# Editing a helical minibinder against a plasmid stabilization protein

Target, a plasmid stabilization protein from Hyphomicrobiales: MAAVVYSKRARADMLDLWLWIAEKNGPPIADTVIDRIEQRISSLERHPQMGPKRPDIARGARILVIERWLVLYTCDSDDVRIVRVIDGASDLRDIGWEE

Starting binder, 94 residues: EKERKRKRKIRKLLKKLIRKLRKAVKKKGSDDEDEDFDFDDADLKSLDKETLAKLAKFIEKVKDRMSTSEIMELLVMLWDIIRMMREINREKQQ

Backbone model:
Amino acid sequence: MAAVVYSKRARADMLDLWLWIAEKNGPPIADTVIDRIEQRISSLERHPQMGPKRPDIARGARILVIERWLVLYTCDSDDVRIVRVIDGASDLRDIGWEE
Amino acid sequence: EKERKRKRKIRKLLKKLIRKLRKAVKKKGSDDEDEDFDFDDADLKSLDKETLAKLAKFIEKVKDRMSTSEIMELLVMLWDIIRMMREINREKQQ
């Protein structure tokens, strides 16, 4: 099984997402949504290559679509690194990779 | 019990985060626009998610006075606290 690690930027993205949902819907709903996202990301432990390659974003980039959110990650020899977790309406050309 | 221990750990981390935030804001040397970080002991004892949202808004407000590295550290600490609170809530529901 692959190890899944979140980058510092991905963890900050998760905070931003939680705060946004909590402001609109309250903390219990935000917890539920984040739990669902984290569970879907954890499936990369068993299936690290399930997200399609996106070399247009960055070399080695893959994308996993979860509901309305996009998870940008890399997969290298059983290491899955979550780089970004962003709103699906985001302009991918403006997304900082590794930052 | 175990919930009480976790809440005490969360309060310790929250105090550490606030201390780091105050040092970062003070270190930039802005005195006249530096609003005192108005976060009292009652906010610390309440340990609720509104308090954490208040901290996040304050970090956003003063982000121009901190380096990207400092901001990232504070946000990651805040996320860790929220994750620990989510864990407590999960144990209550299930």

The target site is mostly helical. It has a basic end (K8, R9, R11), a hydrophobic middle (A12, M14, L15, W18, L19, A22, P27, I34) and acidic borders (D16 and E23; D31, D35 and E38). The binder meets it with helices 3 and 4.

All structures and binding effects here are model predictions, not experimental findings. Each trial edits the parent sequence, the best design so far, and is compared with it.

## Trial 1: A to L at position 53

Binder A53, in helix 3, has no steady contact with the target. With leucine there, predicted affinity is about the same, and the parent sequence stays. L53 reaches target W18 and A22, but this added hydrophobic packing brings no clear benefit.

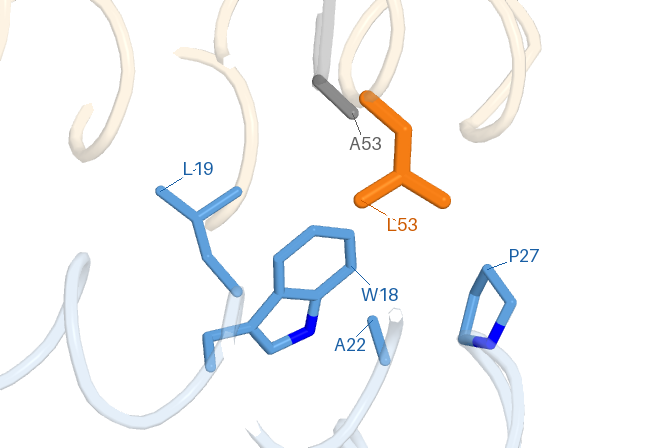
A to L at position 53 beside target W18, L19, A22 and P27, with the old side chain gray, the new one orange and target residues blue. Here and below, any dashes link polar atoms that lie close in one sampled model; only those that persist from model to model count as bonds in the text.

## Trial 2: L to Q at position 75

Binder L75, in helix 4, packs against target L15. Glutamine is predicted to stabilize the complex, and the edit is carried forward. Q75 keeps L15 and adds target A12, which binder M72 gives up. An amide may suit this spot because it lies where the hydrophobic patch meets acidic target D16.

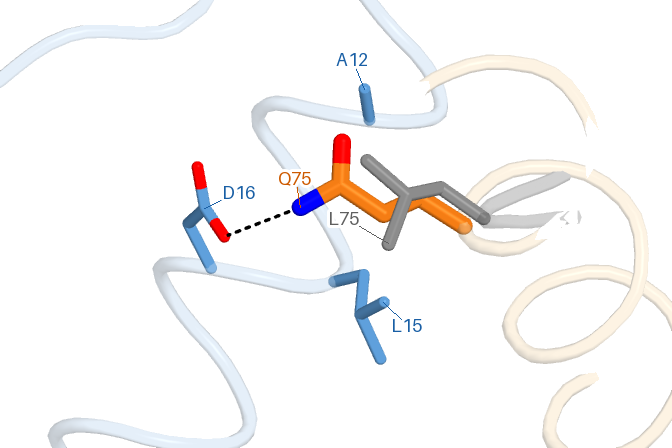
L to Q at position 75, with target A12, L15 and D16.

## Trial 3: R to D at position 86

Binder R86, in helix 4, lies against target D31 and I34 and forms salt bridges with D31, D35 and E38. Aspartate is predicted to destabilize the complex severely and is discarded. The variant has no reliable bound structure. The likely cause is that a short, negative side chain both forfeits the salt bridges and repels the acidic cluster.

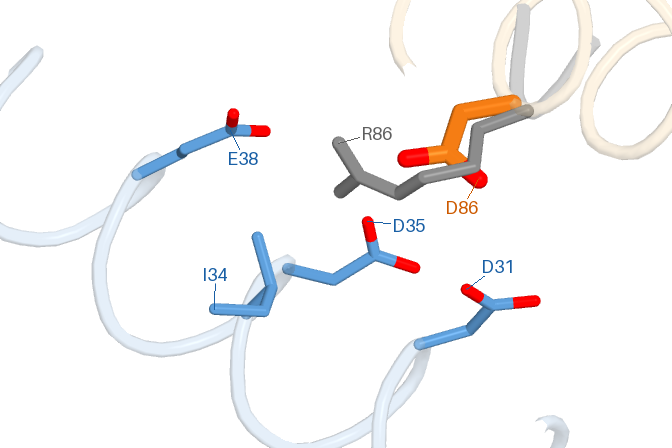
R to D at position 86, overlaid on the parent's pose, with target D31, I34, D35 and E38.

## Trial 4: V to E at position 76, D to W at position 80, R to Y at position 86

In helix 4, binder V76 packs against target K8 and R11, D80 forms a salt bridge with R11, and R86 pairs with the acidic cluster. Predicted affinity falls sharply, so none of the edits is kept. The variant cannot be placed on the target with confidence. Losing the charge at 86 is a plausible cause, but this trial cannot separate the three edits.

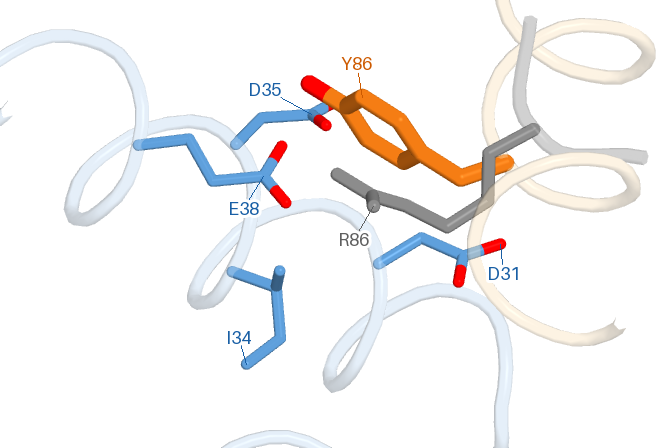
R to Y at position 86, overlaid on the parent's pose, with target D31, I34, D35 and E38.

## Trial 5: W to V at position 79

Binder W79 sits at the center of the helix 4 interface, touching target R11, M14, L15, W18 and I34. Valine is computed to be highly unfavorable and is dropped. No dependable binding pose emerges. Valine is hydrophobic but probably too small to fill the space between these residues.

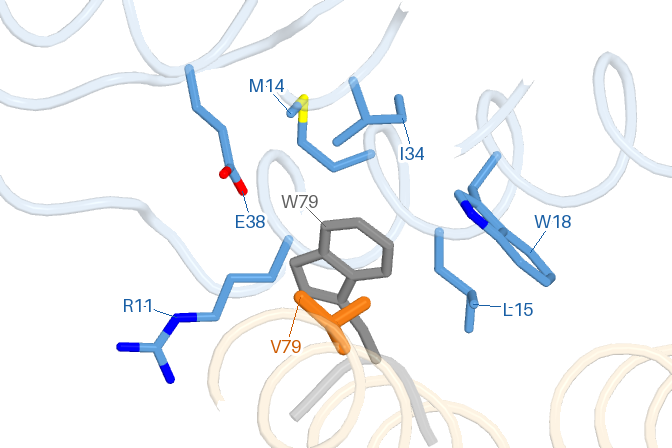
W to V at position 79, with target R11, M14, L15, W18, I34 and E38.

## Trial 6: M to Q at position 72, D to E at position 80, R to K at position 90

Along helix 4, binder M72 rests on target K8 and R9, while D80 and R90 form salt bridges with R11 and D35 respectively. Predicted affinity hardly moves, and the parent sequence stands. Q72 only grazes K8 and R9, E80 has no lasting contact, and K90 keeps the bridge to D35. Neither the packing at 72 nor the bridge at 80 appears essential.

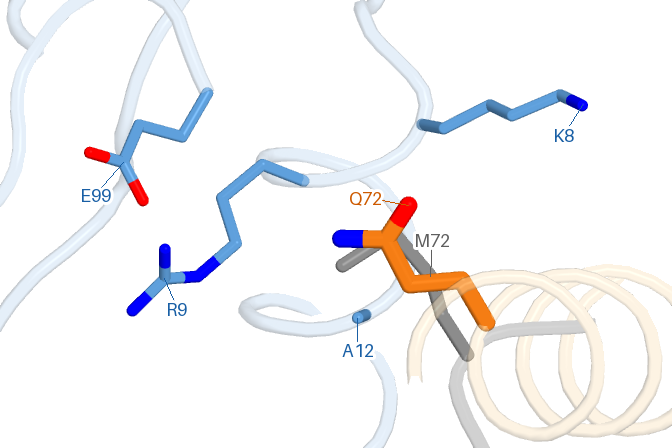
M to Q at position 72, with target K8, R9, A12 and E99.

## Trial 7: D to W at position 80

Binder D80 pairs with target R11. Tryptophan, now the only edit, is expected to reduce affinity greatly and is not kept. The bound arrangement becomes uncertain. Since E80 loses the same salt bridge without evident cost, the bulky ring is the likelier problem. This edit alone could account for trial 4.

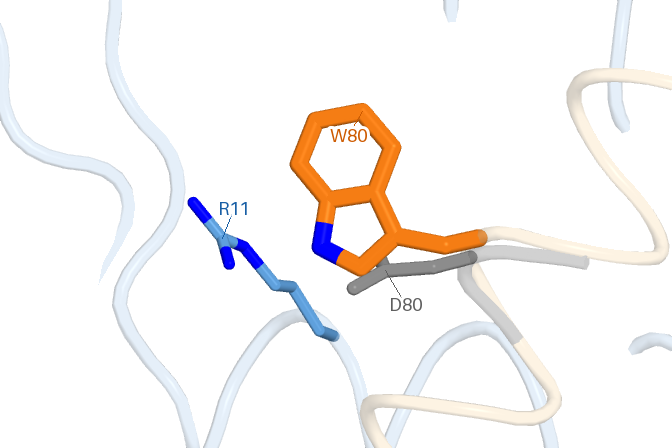
D to W at position 80, with target R11.

## Trial 8: E to N at position 60

Binder E60, in helix 3, makes no consistent target contact. With asparagine, predicted affinity increases, and the variant becomes the parent sequence. N60 just brushes target D16 and L19, while binder E50 gains packing on P27 and A56 on L15. Removing a negative charge near D16 may relieve repulsion and let helix 3 settle closer.

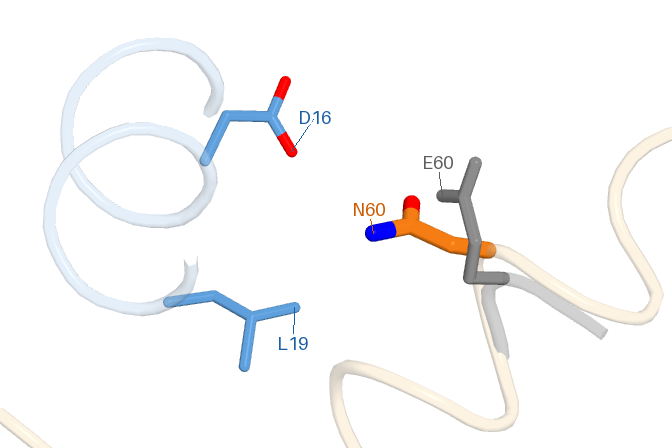
E to N at position 60, with target D16 and L19.

## Trial 9: N to S at position 60, L to A at position 78, W to F at position 79

Binder N60 lightly touches target D16 and L19, L78 packs against L15, and W79 spans R11, M14, L15, W18 and I34. The combination is predicted to destabilize the complex strongly and is set aside.

S60 grazes only L19, A78 still meets L15, and F79 retains only R11 and M14. Binder K49 and E50 leave target P27, and A53 leaves W18. New contacts do not compensate: binder A56 packs on W18, and K63 and R83 form salt bridges with D16 and E38 respectively. Shrinking neighboring core residues may shift the whole binder, though no edit is isolated here.

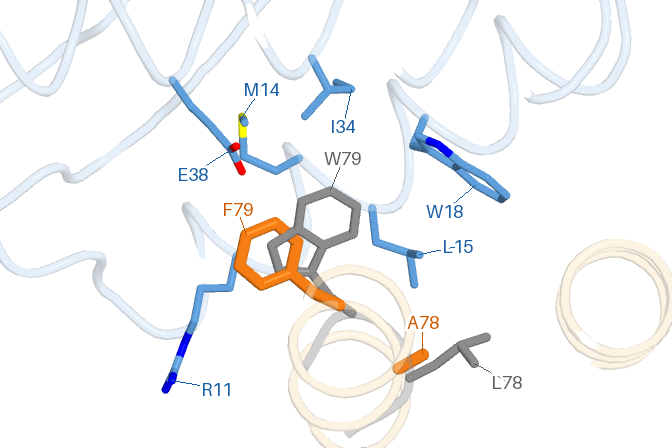
W to F at position 79 and L to A at position 78, with target R11, M14, L15, W18, I34 and E38.

## Trial 10: D to N at position 80

Asparagine replaces binder D80, the partner of target R11, with a neutral side chain of similar size. The edit is computed to be roughly neutral and is not adopted. N80 holds no steady contact, which supports the view that size matters more here than the salt bridge.

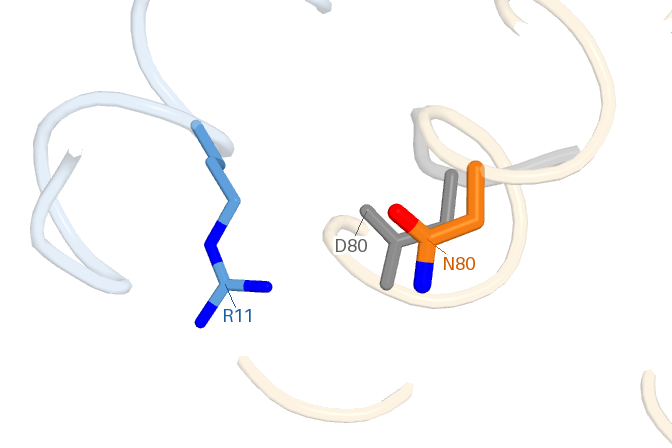
D to N at position 80, with target R11.

## Trial 11: K to R at position 57

Binder K57, in helix 3, forms a salt bridge with target E23. Arginine leaves predicted affinity essentially unchanged, so lysine stays. R57 makes the same bridge, and the two cations seem interchangeable.

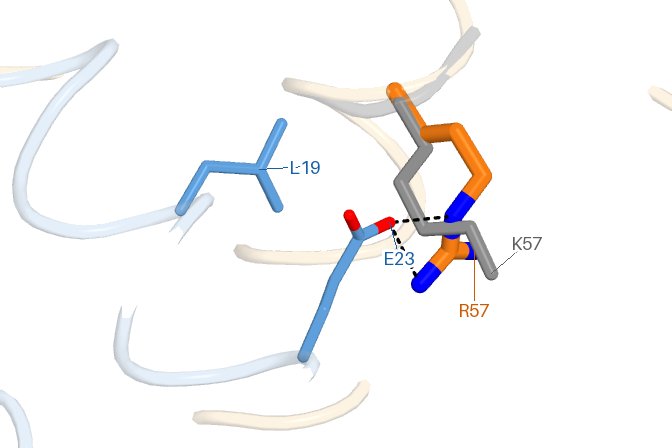
K to R at position 57, with target L19 and E23.

## Trial 12: D to E at position 43, E to Q at position 50, A to L at position 53

Binder D43, in helix 2, has no steady target contact. In helix 3, E50 packs against target P27, and A53 now touches W18. Together the edits are expected to enhance affinity, and all three enter the parent sequence.

E43 still makes no steady contact, Q50 keeps P27, and L53 covers W18, A22 and P27. Binder N60 now packs on L19, although A56 loses L15 and K57 loses its bridge to E23. Fuller hydrophobic coverage and reduced negative charge may both help. Leucine alone makes no clear difference in trial 1, on an earlier parent, so the gain belongs to the set.

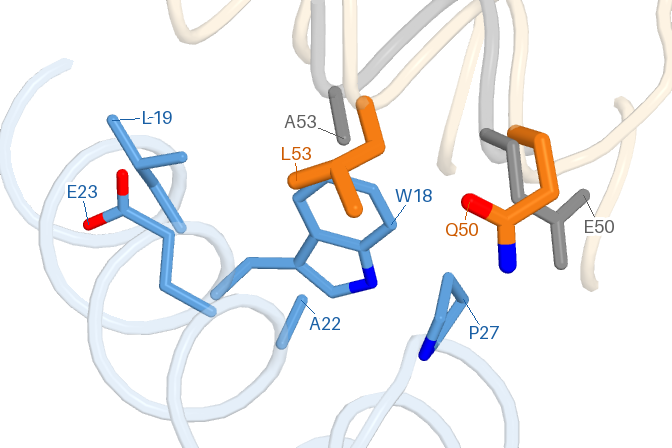
A to L at position 53 and E to Q at position 50, with target W18, L19, A22, E23 and P27.

## Trial 13: M to I at position 72, E to D at position 73, V to A at position 76

At the target's basic end, binder M72 touches K8 and R9, V76 touches K8 and R11, and E73 has no persistent contact. Predicted affinity is similar, and the edits are not retained. I72 and A76 keep the same partners, D73 forms a salt bridge with K8, and D80 adds packing on R11. Meanwhile binder Q50 and L53 lose P27, and N60 loses L19, so gains on one helix may offset losses on the other.

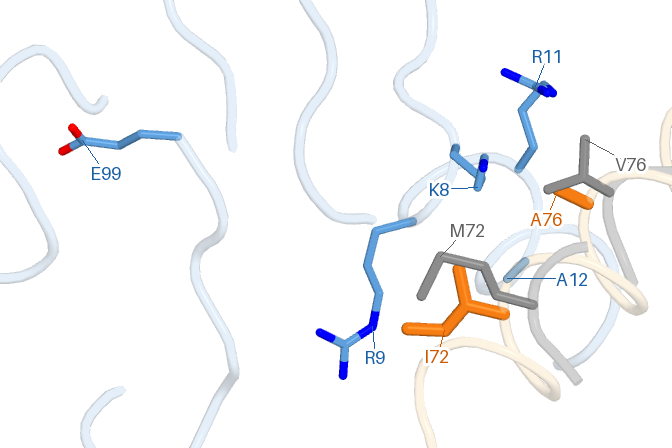
M to I at position 72 and V to A at position 76, with target K8, R9, R11, A12 and E99.

## Trial 14: W to F at position 79

Binder W79, which contacts target R11, M14, L15, W18 and I34, is this time the only residue changed. Phenylalanine has little effect on predicted affinity, and tryptophan remains. F79 keeps every partner except W18, so a smaller aromatic ring seems sufficient where valine is not. The loss in trial 9 therefore probably involves A78, S60 or the combination, although the parent also differs.

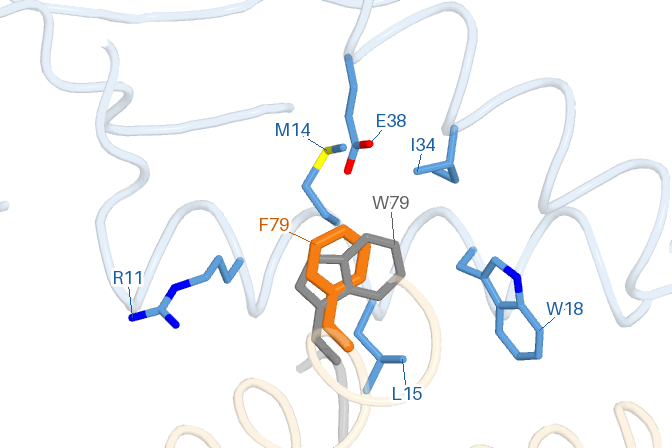
W to F at position 79, with target R11, M14, L15, W18, I34 and E38.

## Trial 15: M to I at position 72, V to A at position 76, W to F at position 79

Binder M72 and V76 cover the target's basic end, and W79 fills the hydrophobic center. The three edits are predicted to leave the complex about as stable, and the parent sequence is unchanged. I72 adds target A12, A76 keeps K8 and R11, and F79 again misses W18. Binder D80 gains packing on R11, while Q50 loses P27. Helix 4 appears to tolerate this trimming with L78 and an aromatic ring at 79 in place.

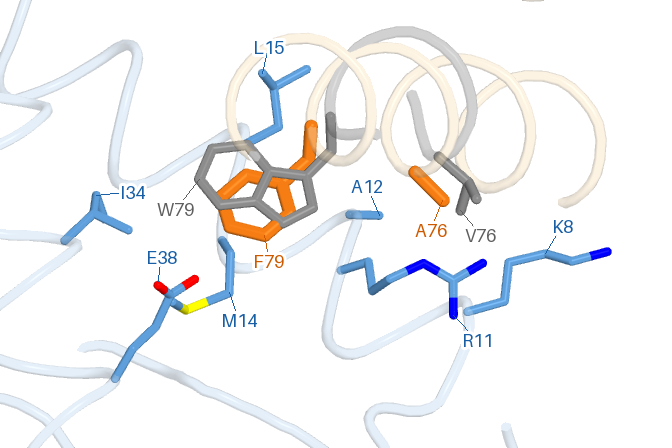
W to F at position 79 and V to A at position 76, with target K8, R11, A12, M14, L15, I34 and E38.

## Trial 16: K to L at position 57

Binder K57 now rests against target E23 without a salt bridge. Leucine is computed to make no appreciable difference and is not carried forward. L57 packs on L19 and E23, while binder N60 loses L19. The edit seems to trade one contact for another, and position 57 evidently needs no positive charge.

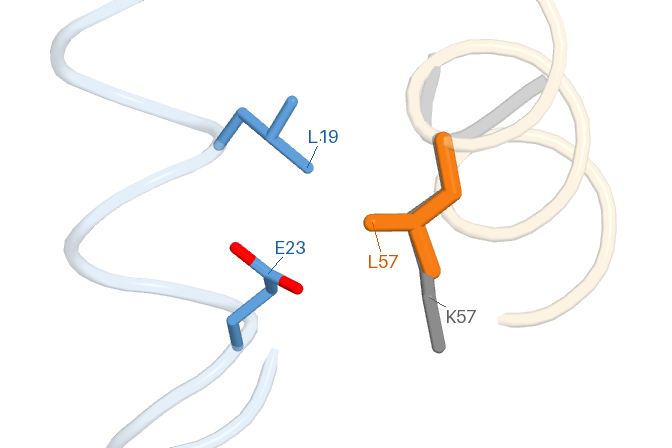
K to L at position 57, with target L19 and E23.

## Trial 17: Q to F at position 75

In the current parent sequence, binder Q75 packs against target A12 and L15 and hydrogen-bonds to D16. With phenylalanine, predicted affinity is much lower, so glutamine stays. F75 packs on A12, L15 and D16, and binder V76 gains A12, but the hydrogen bond is gone. Covering a carboxylate with a nonpolar ring is probably costly. Leucine, which also ranks below glutamine, likewise offers D16 no partner.

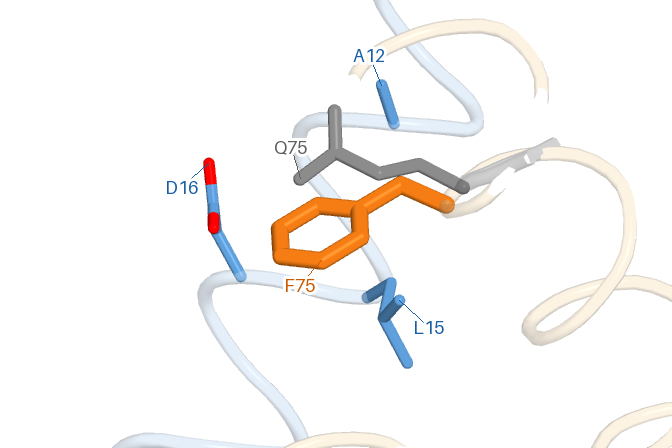
Q to F at position 75, with target A12, L15 and D16.

## The resulting design

The best design comes from trial 12: EKERKRKRKIRKLLKKLIRKLRKAVKKKGSDDEDEDFDFDDAELKSLDKQTLLKLAKFINKVKDRMSTSEIMELQVMLWDIIRMMREINREKQQ

It carries D to E at position 43, E to Q at position 50, A to L at position 53, E to N at position 60 and L to Q at position 75. Its predicted affinity is far higher than that of the starting binder, and its interface is modelled with confidence.

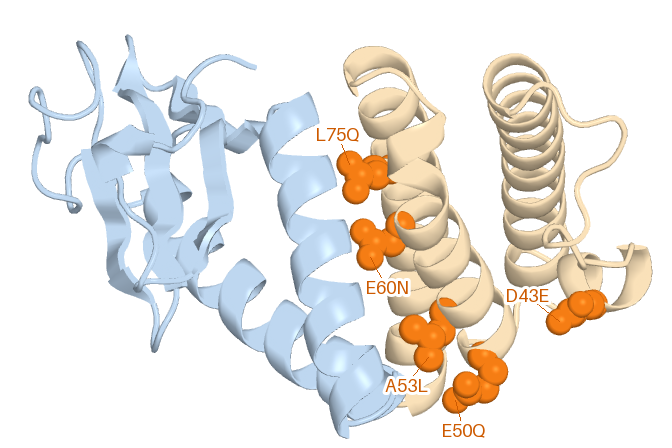
The final complex, with the target pale blue, the binder pale orange and side chains that differ from the start as orange spheres.

## What this target wants from a binder

The predictions favor a large aromatic residue, W or F, at binder position 79, set against target M14, L15 and I34 and flanked by L78 and I82. They favor R86 facing target D31, D35 and E38, with R or K at 90 beside D35. Near target D16 they favor neutral amides: glutamine at 75 and asparagine at 60. On helix 3, Q50 and L53 cover target W18, A22 and P27, although their predicted benefit appears only as a set with E43.

Binder positions 57, 72 and 76 accept several side chains, and position 80 accepts D, E or N without needing its salt bridge. The predictions argue against aspartate at 86, valine at 79, tryptophan at 80, phenylalanine at 75, and shrinking 60, 78 and 79 together. Extra contacts alone do not reliably raise predicted affinity; each side chain has to match the size and polarity of the patch it covers.